Substitutions in a minibinder against an MPN domain-containing protein

The target was an MPN domain-containing protein from Verrucomicrobiota: MRIFEAKLTYSLVSPGEAIALNTPALVVAYLNSAFEQSPLQEAFYCVYLDRKNHPLGRHLISLGTATSTLTSPREVFRGAILSGSTGVCLSHNHPSGDPAPSTADIRVTRDLKEAARILDIDLVDHVIVGDVNADPLKVGYFSFHQQGLL

The starting binder had 70 residues: SARKVVIEDEDGNLRVKLSAEQNDDGSGEVDMVLEADPEVVAEFLADLLKFLTKKFPNYEISITVRERKQ

The two are predicted to dock like this:
């Protein structure tokens, strides 16, 4: 096995007017257009954040089989590592519209939090996106951070 | 301050140590040490460039690479 040194440099060429994603509702708003691309399937996104929580970009991790792919820290954190992001926010939708986490959602989130800790990446939140009308609580999303499960 | 991370492929084909630092203006750099065969490194960097240019449209990105002979 051989050793290579690489240097990635980046600069923002179109400084965004993007709002810092400091609340779960702002994360939902940021990802609304992405979830609209696959509304009948479960889609899992990683949002890459700068140190002020402005979104740098988003990465579709999985479509249709989110729980099995969520156990691969390499795939989930690839963009954060390569972009130099210090924080990520995870989000996925429930096509049913009920944003309550499944047992699998809770297990995967715990595992990814541990992987993020080992990789020295701040997992800021995991936000499950549903529909206000289908959510028994009439909120339309579930934040692991707000509910003390992160 | 620099953020340091180590990533290992479970198959042992690739190990990446990185050190990332971001400036106040949003620019920054990531230094990577990649332990792998040359074909694996080339594929990783090519996939990285494709991924970053597509997923981070607001950034201008440059990657340089050299082999460490020790």

All structures and outcomes described here were computed predictions, and none was tested by experiment.

The first mutant was L34F, in the binder's third strand, where the leucine lay against target F4 and shared a backbone hydrogen bond with it. Under L34F, the predicted interface became neither stronger nor weaker, and the starting design remained the reference. The mutant could not be placed reliably on the target, so its contacts offered no explanation.

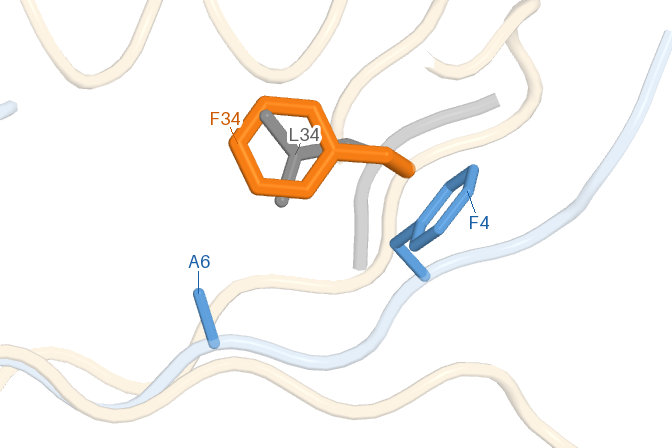
L34F overlaid on the reference pose near target F4 and A6, with the old side chain gray, the new one orange and target residues blue. These views use one predicted model apiece and draw its polar contacts as dashes; only those that persist from model to model count as bonds in the text.

Q22V changed a second-strand glutamine that touched target D50 and hydrogen-bonded through its backbone to R51. The substitution was predicted to be neutral for binding and was not kept. The valine only grazed target Y10, and the binder shifted: its E60 gained a salt bridge to target R58, while its R3 lost hydrogen bonds to target T86 and D120. These changes may have offset each other.

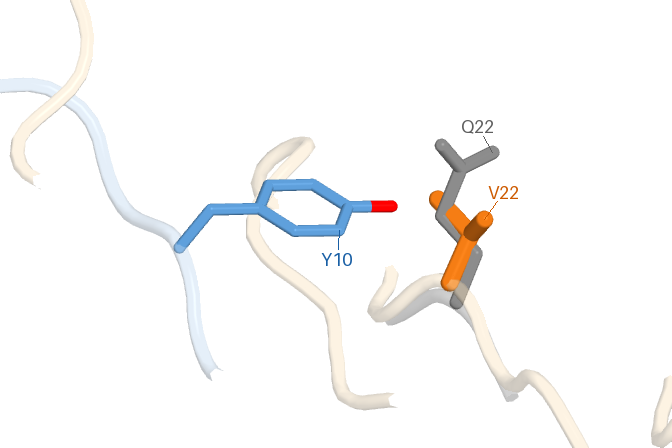
Q22V near target Y10, with the old binder overlaid on the new pose.

I7Y replaced a first-strand isoleucine that just brushed target I81. The variant was predicted to bind about as well as the reference, which stood. The tyrosine made only glancing contact with target R74, and binder L48 and I61 came away from target L8. The larger ring apparently found nothing to fill.

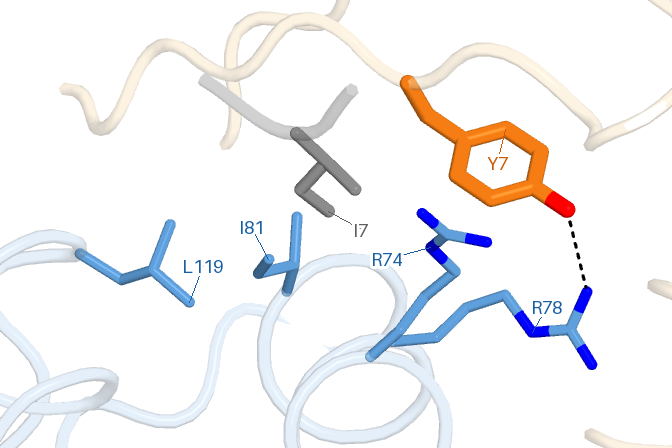
I7Y with target R74, R78, I81 and L119.

R3K altered a first-strand arginine that rested on target T86, D120 and I121 and hydrogen-bonded to the backbones of the first two. Relative to the reference, R3K seemed to leave modelled complex formation unaffected, and it was set aside. The lysine still touched T86 and bonded to the D120 backbone, and it added a salt bridge to D120, perhaps making up for the contacts it lost.

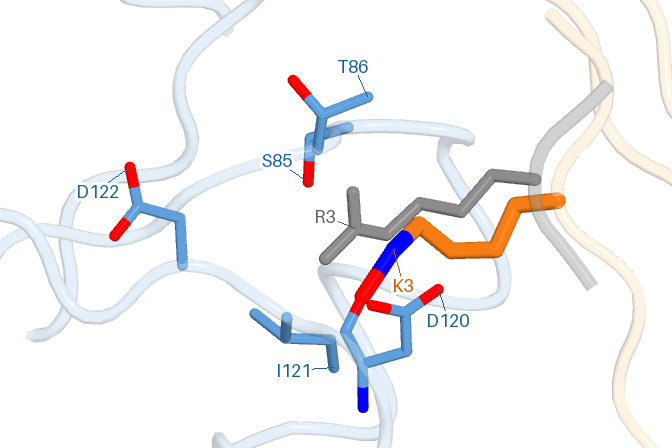
R3K with target S85, T86, D120, I121 and D122.

S27K lengthened a third-strand residue that lay against target S11. Incorporating it was not expected to alter affinity, so the serine stayed. The lysine also touched S11 but formed no salt bridge. Binder G26 gained a backbone hydrogen bond with target L12, possibly balanced by binder R3 losing its bonds to target T86 and D120.

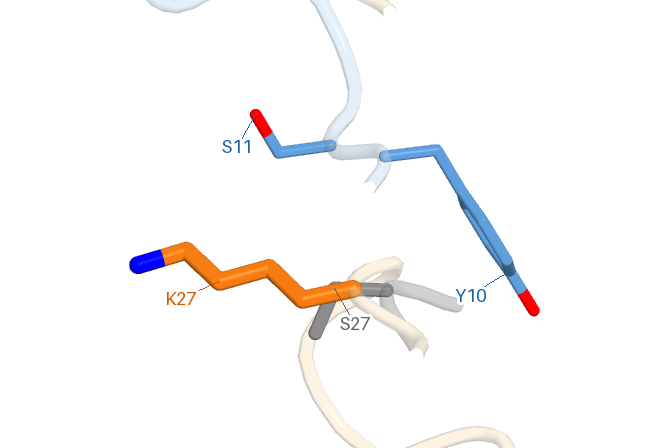
S27K near target Y10 and S11, with the old binder overlaid on the new pose.

D24S replaced a loop aspartate that formed a salt bridge with target R51. Under D24S, the computed interface was about as strong as before, and the reference was unchanged. The serine had no lasting contact with the target, and binder Q22 also lost its bond to R51. The ion pair was presumably worth little, as is common where water competes for the charges.

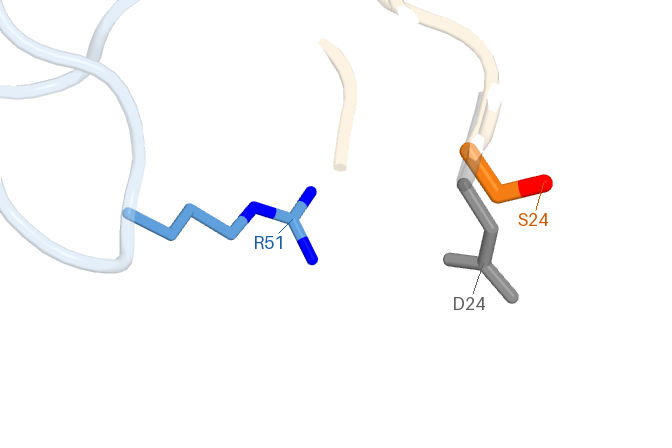
D24S with target R51.

D9E added one methylene to a first-strand aspartate that had no persistent contact with the target. It was predicted to be favorable for binding, and this mutant became the reference. The glutamate lay against target R74 and formed a salt bridge with it, which suggested that the charge had already suited the site and only the reach had been lacking. Elsewhere, binder E35 picked up target I3, while binder R3 gave up contacts with target T86, D120 and I121.

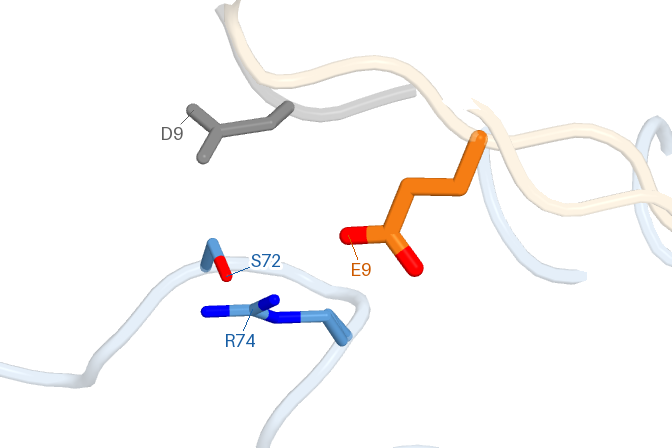
D9E near target S72 and R74, with the old binder overlaid on the new pose.

On the D9E background, A36Q enlarged a third-strand alanine whose backbone paired with target R2. The variant was predicted to bind worse and was dropped. No dependable binding mode emerged, so the cause was uncertain, although a glutamine may be hard to accommodate just before the binder's helix begins.

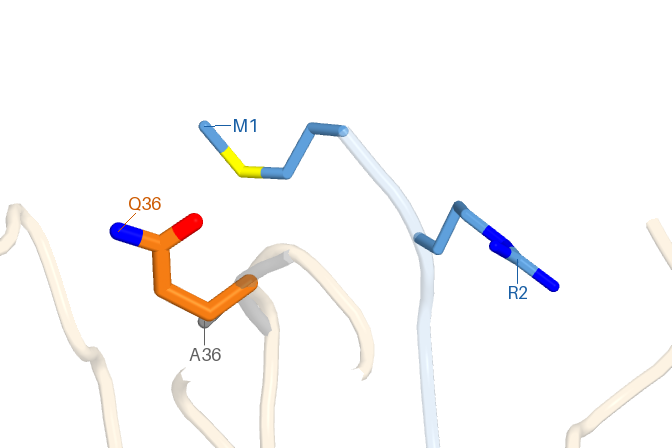
A36Q overlaid on the reference pose near target M1 and R2.

Q70E put an acidic side chain on the binder's C-terminal residue, which lightly touched target M1 and I3. In the prediction, it seemed to make no difference to complex formation, and it was not carried forward. The glutamate found no stable partner, and binder L52 lost contact with target L82. This end of the chain probably contributed little.

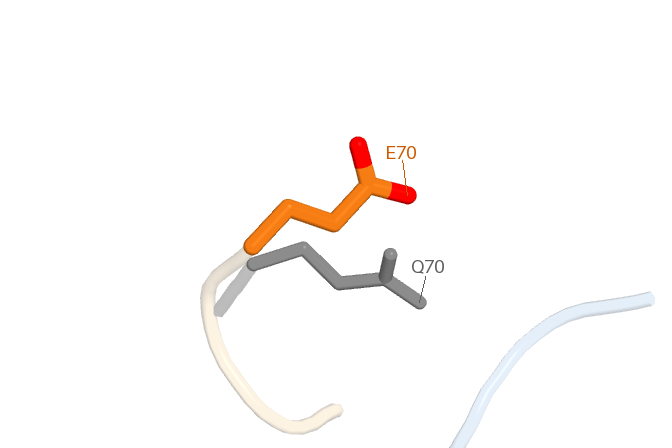
Q70E, with the old binder overlaid on the new pose and no target residue near enough to draw.

L34P returned to the third-strand leucine, whose backbone was still hydrogen-bonded to target F4. Incorporating it was predicted to reduce affinity sharply, and the leucine stayed. The mutant's placement was too uncertain for contacts to be read. Proline lacks an amide hydrogen and fits poorly in a strand, so it plausibly disrupted backbone pairing that phenylalanine could have preserved.

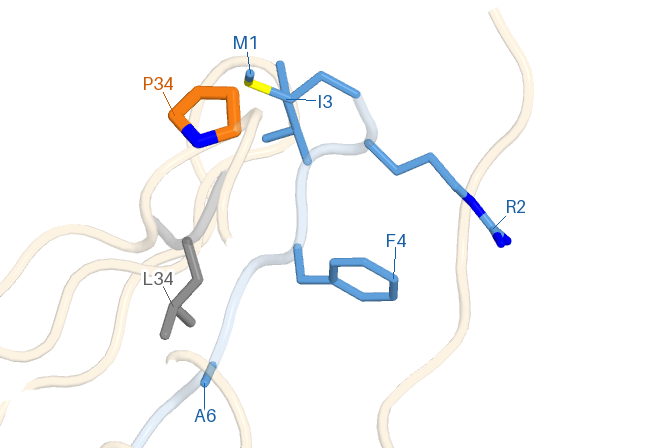
L34P overlaid on the reference pose near target M1, R2, I3, F4 and A6.

K55S shortened a lysine at the end of the binder's helix that leaned on target H59. Under K55S, the predicted interface became much stronger, making D9E/K55S the reference. The serine formed a backbone-to-backbone hydrogen bond with target R58. Binder L52 also gained contact with target L8, although binder I61 lost it. Since the new bond used main-chain atoms, the likely benefit was that a small, uncharged side chain let the helix end settle beside the target's arginine.

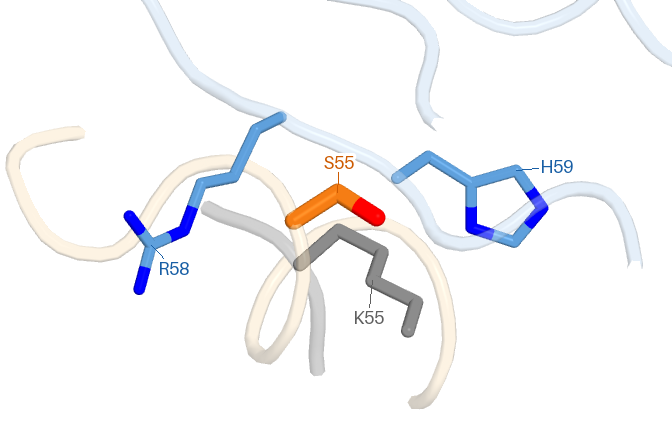
K55S with target R58 and H59.

Q22V was then made on this background, where the glutamine lay against target G84 and hydrogen-bonded to its backbone. The substitution was predicted to be unfavorable for binding and was discarded. Valine still touched G84 but could not make the hydrogen bond, and binder Y59 lost its hold on target L56 and S83. The same change had been neutral earlier, probably because the glutamine's side chain had not yet taken on this role.

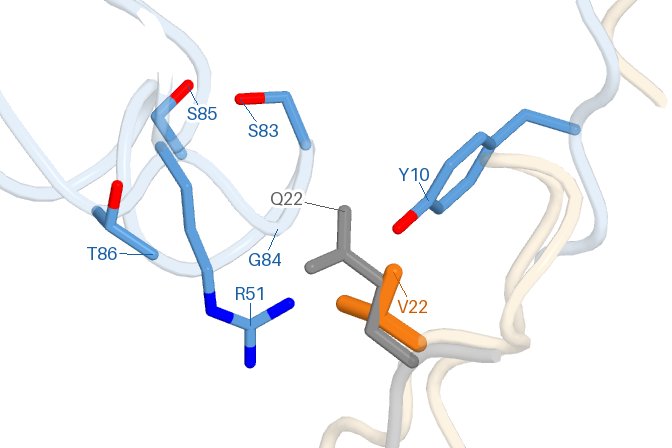
Q22V with target Y10, R51, S83, G84, S85 and T86.

V6S changed a first-strand valine that made no sustained contact with the target. The variant was predicted to bind far worse and was not retained. The serine made no such contact either, but binder Y59 lost target S83, whose backbone now bonded to binder Q22. These contacts did not readily explain so large an effect. Valine favors strands more than serine does, so it may have been supporting the binder's own fold.

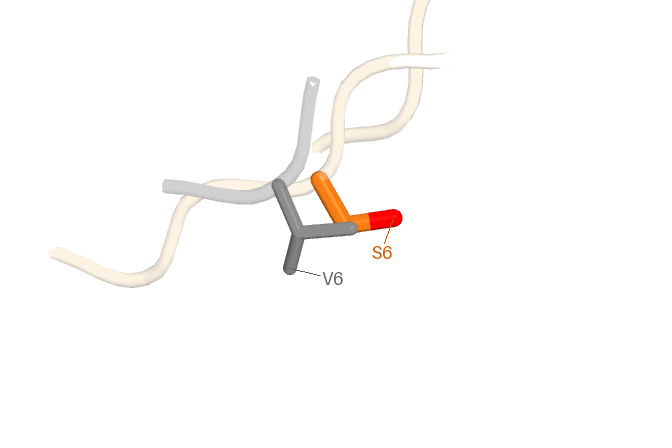
V6S, with no target residue near enough to draw.

Q22E exchanged the amide that bonded to the backbone of target G84 for a carboxylate of similar size. Relative to the reference, it seemed to disfavor modelled complex formation strongly, and the glutamine stayed. The glutamate left G84 for a salt bridge with target R51, and binder Y59 again lost S83. New hydrogen bonds from binder S55 and N58 to target H59 and S14 did not compensate. Like valine, a charged glutamate has no side-chain donor for a backbone carbonyl, which could account for both results on this background.

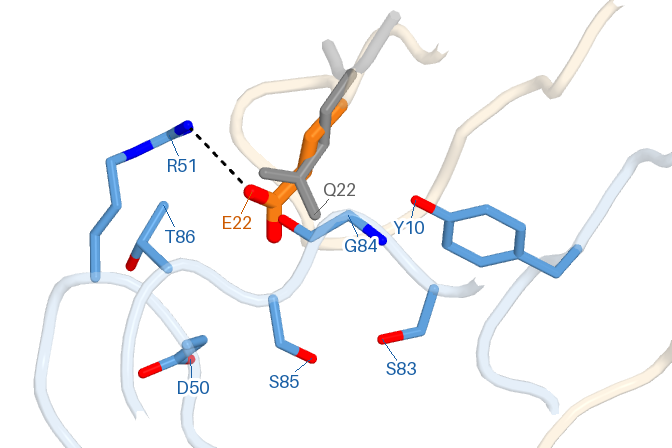
Q22E with target Y10, D50, R51, S83, G84, S85 and T86.

G28I placed a branched side chain on a third-strand glycine that was backbone-paired with target Y10. Incorporating it was expected to lower affinity greatly, so the reference stood. The isoleucine kept the pairing and touched target Y10 and S83, but binder Q22 lost target G84 and binder Y59 lost its hydrogen bond to S83. The added bulk apparently displaced neighbors whose interactions were worth more than its own.

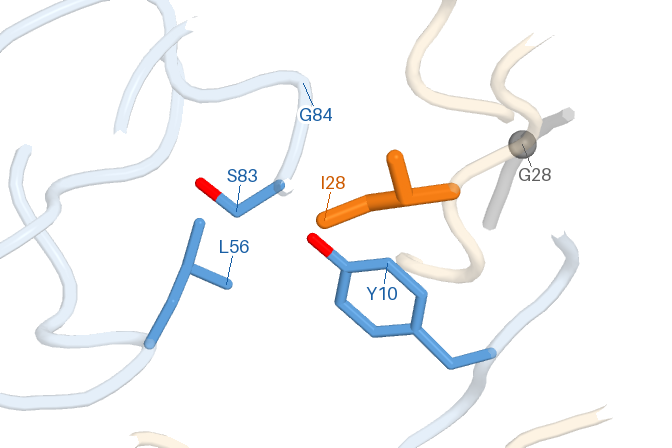
G28I with target Y10, L56, S83 and G84.

R68F replaced an arginine just past the binder's fourth strand, which paired with the backbone of target I3, lay across I3 and E5, and formed a salt bridge with E5. Under R68F, the computed interface became much weaker, and the arginine was kept. The phenylalanine preserved the backbone bond and the packing but not the salt bridge, suggesting that the charge mattered beside this glutamate. Binder Q22 and Y59 also lost their bonds to target G84 and S83, so the cost may not have been purely local.

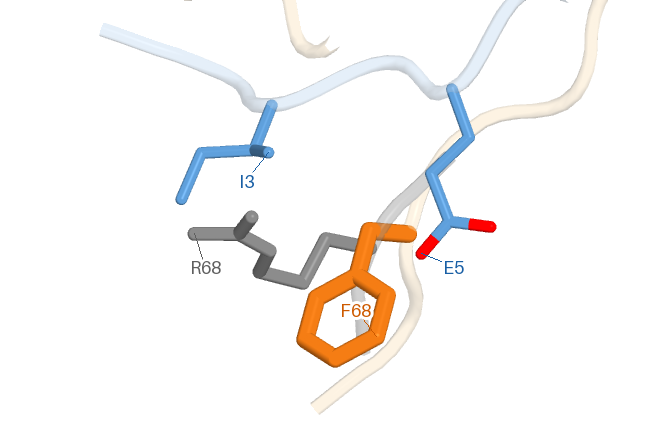
R68F with target I3 and E5.

The best design overall was D9E/K55S, which had a confidently modelled interface and was predicted to bind far better than the start: SARKVVIEEEDGNLRVKLSAEQNDDGSGEVDMVLEADPEVVAEFLADLLKFLTKSFPNYEISITVRERKQ

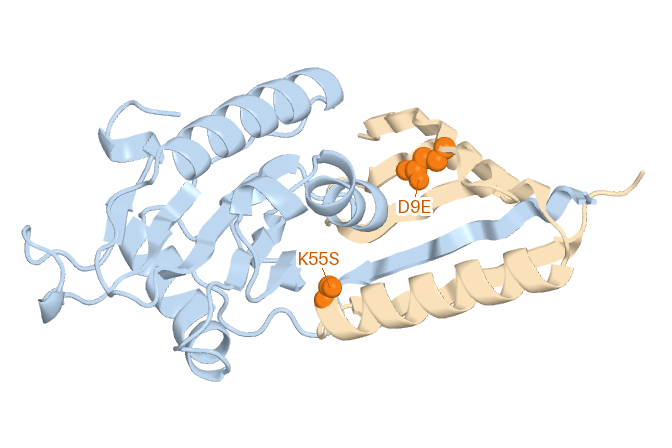
The whole final complex, with the target pale blue, the binder pale orange and the side chains of binder E9 and S55 as orange spheres.

Taken together, the predictions favored a binder that paired with both edges of the target's N-terminal strand. Binder G28, V30, M32, L34 and A36 supplied backbone hydrogen bonds on one side, and N58, E60, S62, T64, R66 and R68 on the other. Nonpolar side chains, including binder V30, M32, V41, L45, L52, I63 and V65, covered target F4, A6 and L8, while the rings of binder F51, F56 and Y59 lay on the patch around target L56, G79 and S83. Most of these positions were never varied, so their importance was inferred from the modelled structure.

Around that core, the predictions favored an acid at binder position 9 long enough to reach target R74, a small residue such as serine at 55, a side-chain hydrogen-bond donor at 22 for target G84, and a positive charge at 68 for target E5. They argued against proline at binder position 34, added bulk at 28 or 36, and serine in place of the valine at 6. An extra salt bridge or packing contact was not enough in itself, and substitutions that cost binder Q22 and Y59 their bonds to the target backbone at G84 and S83 were consistently disfavored.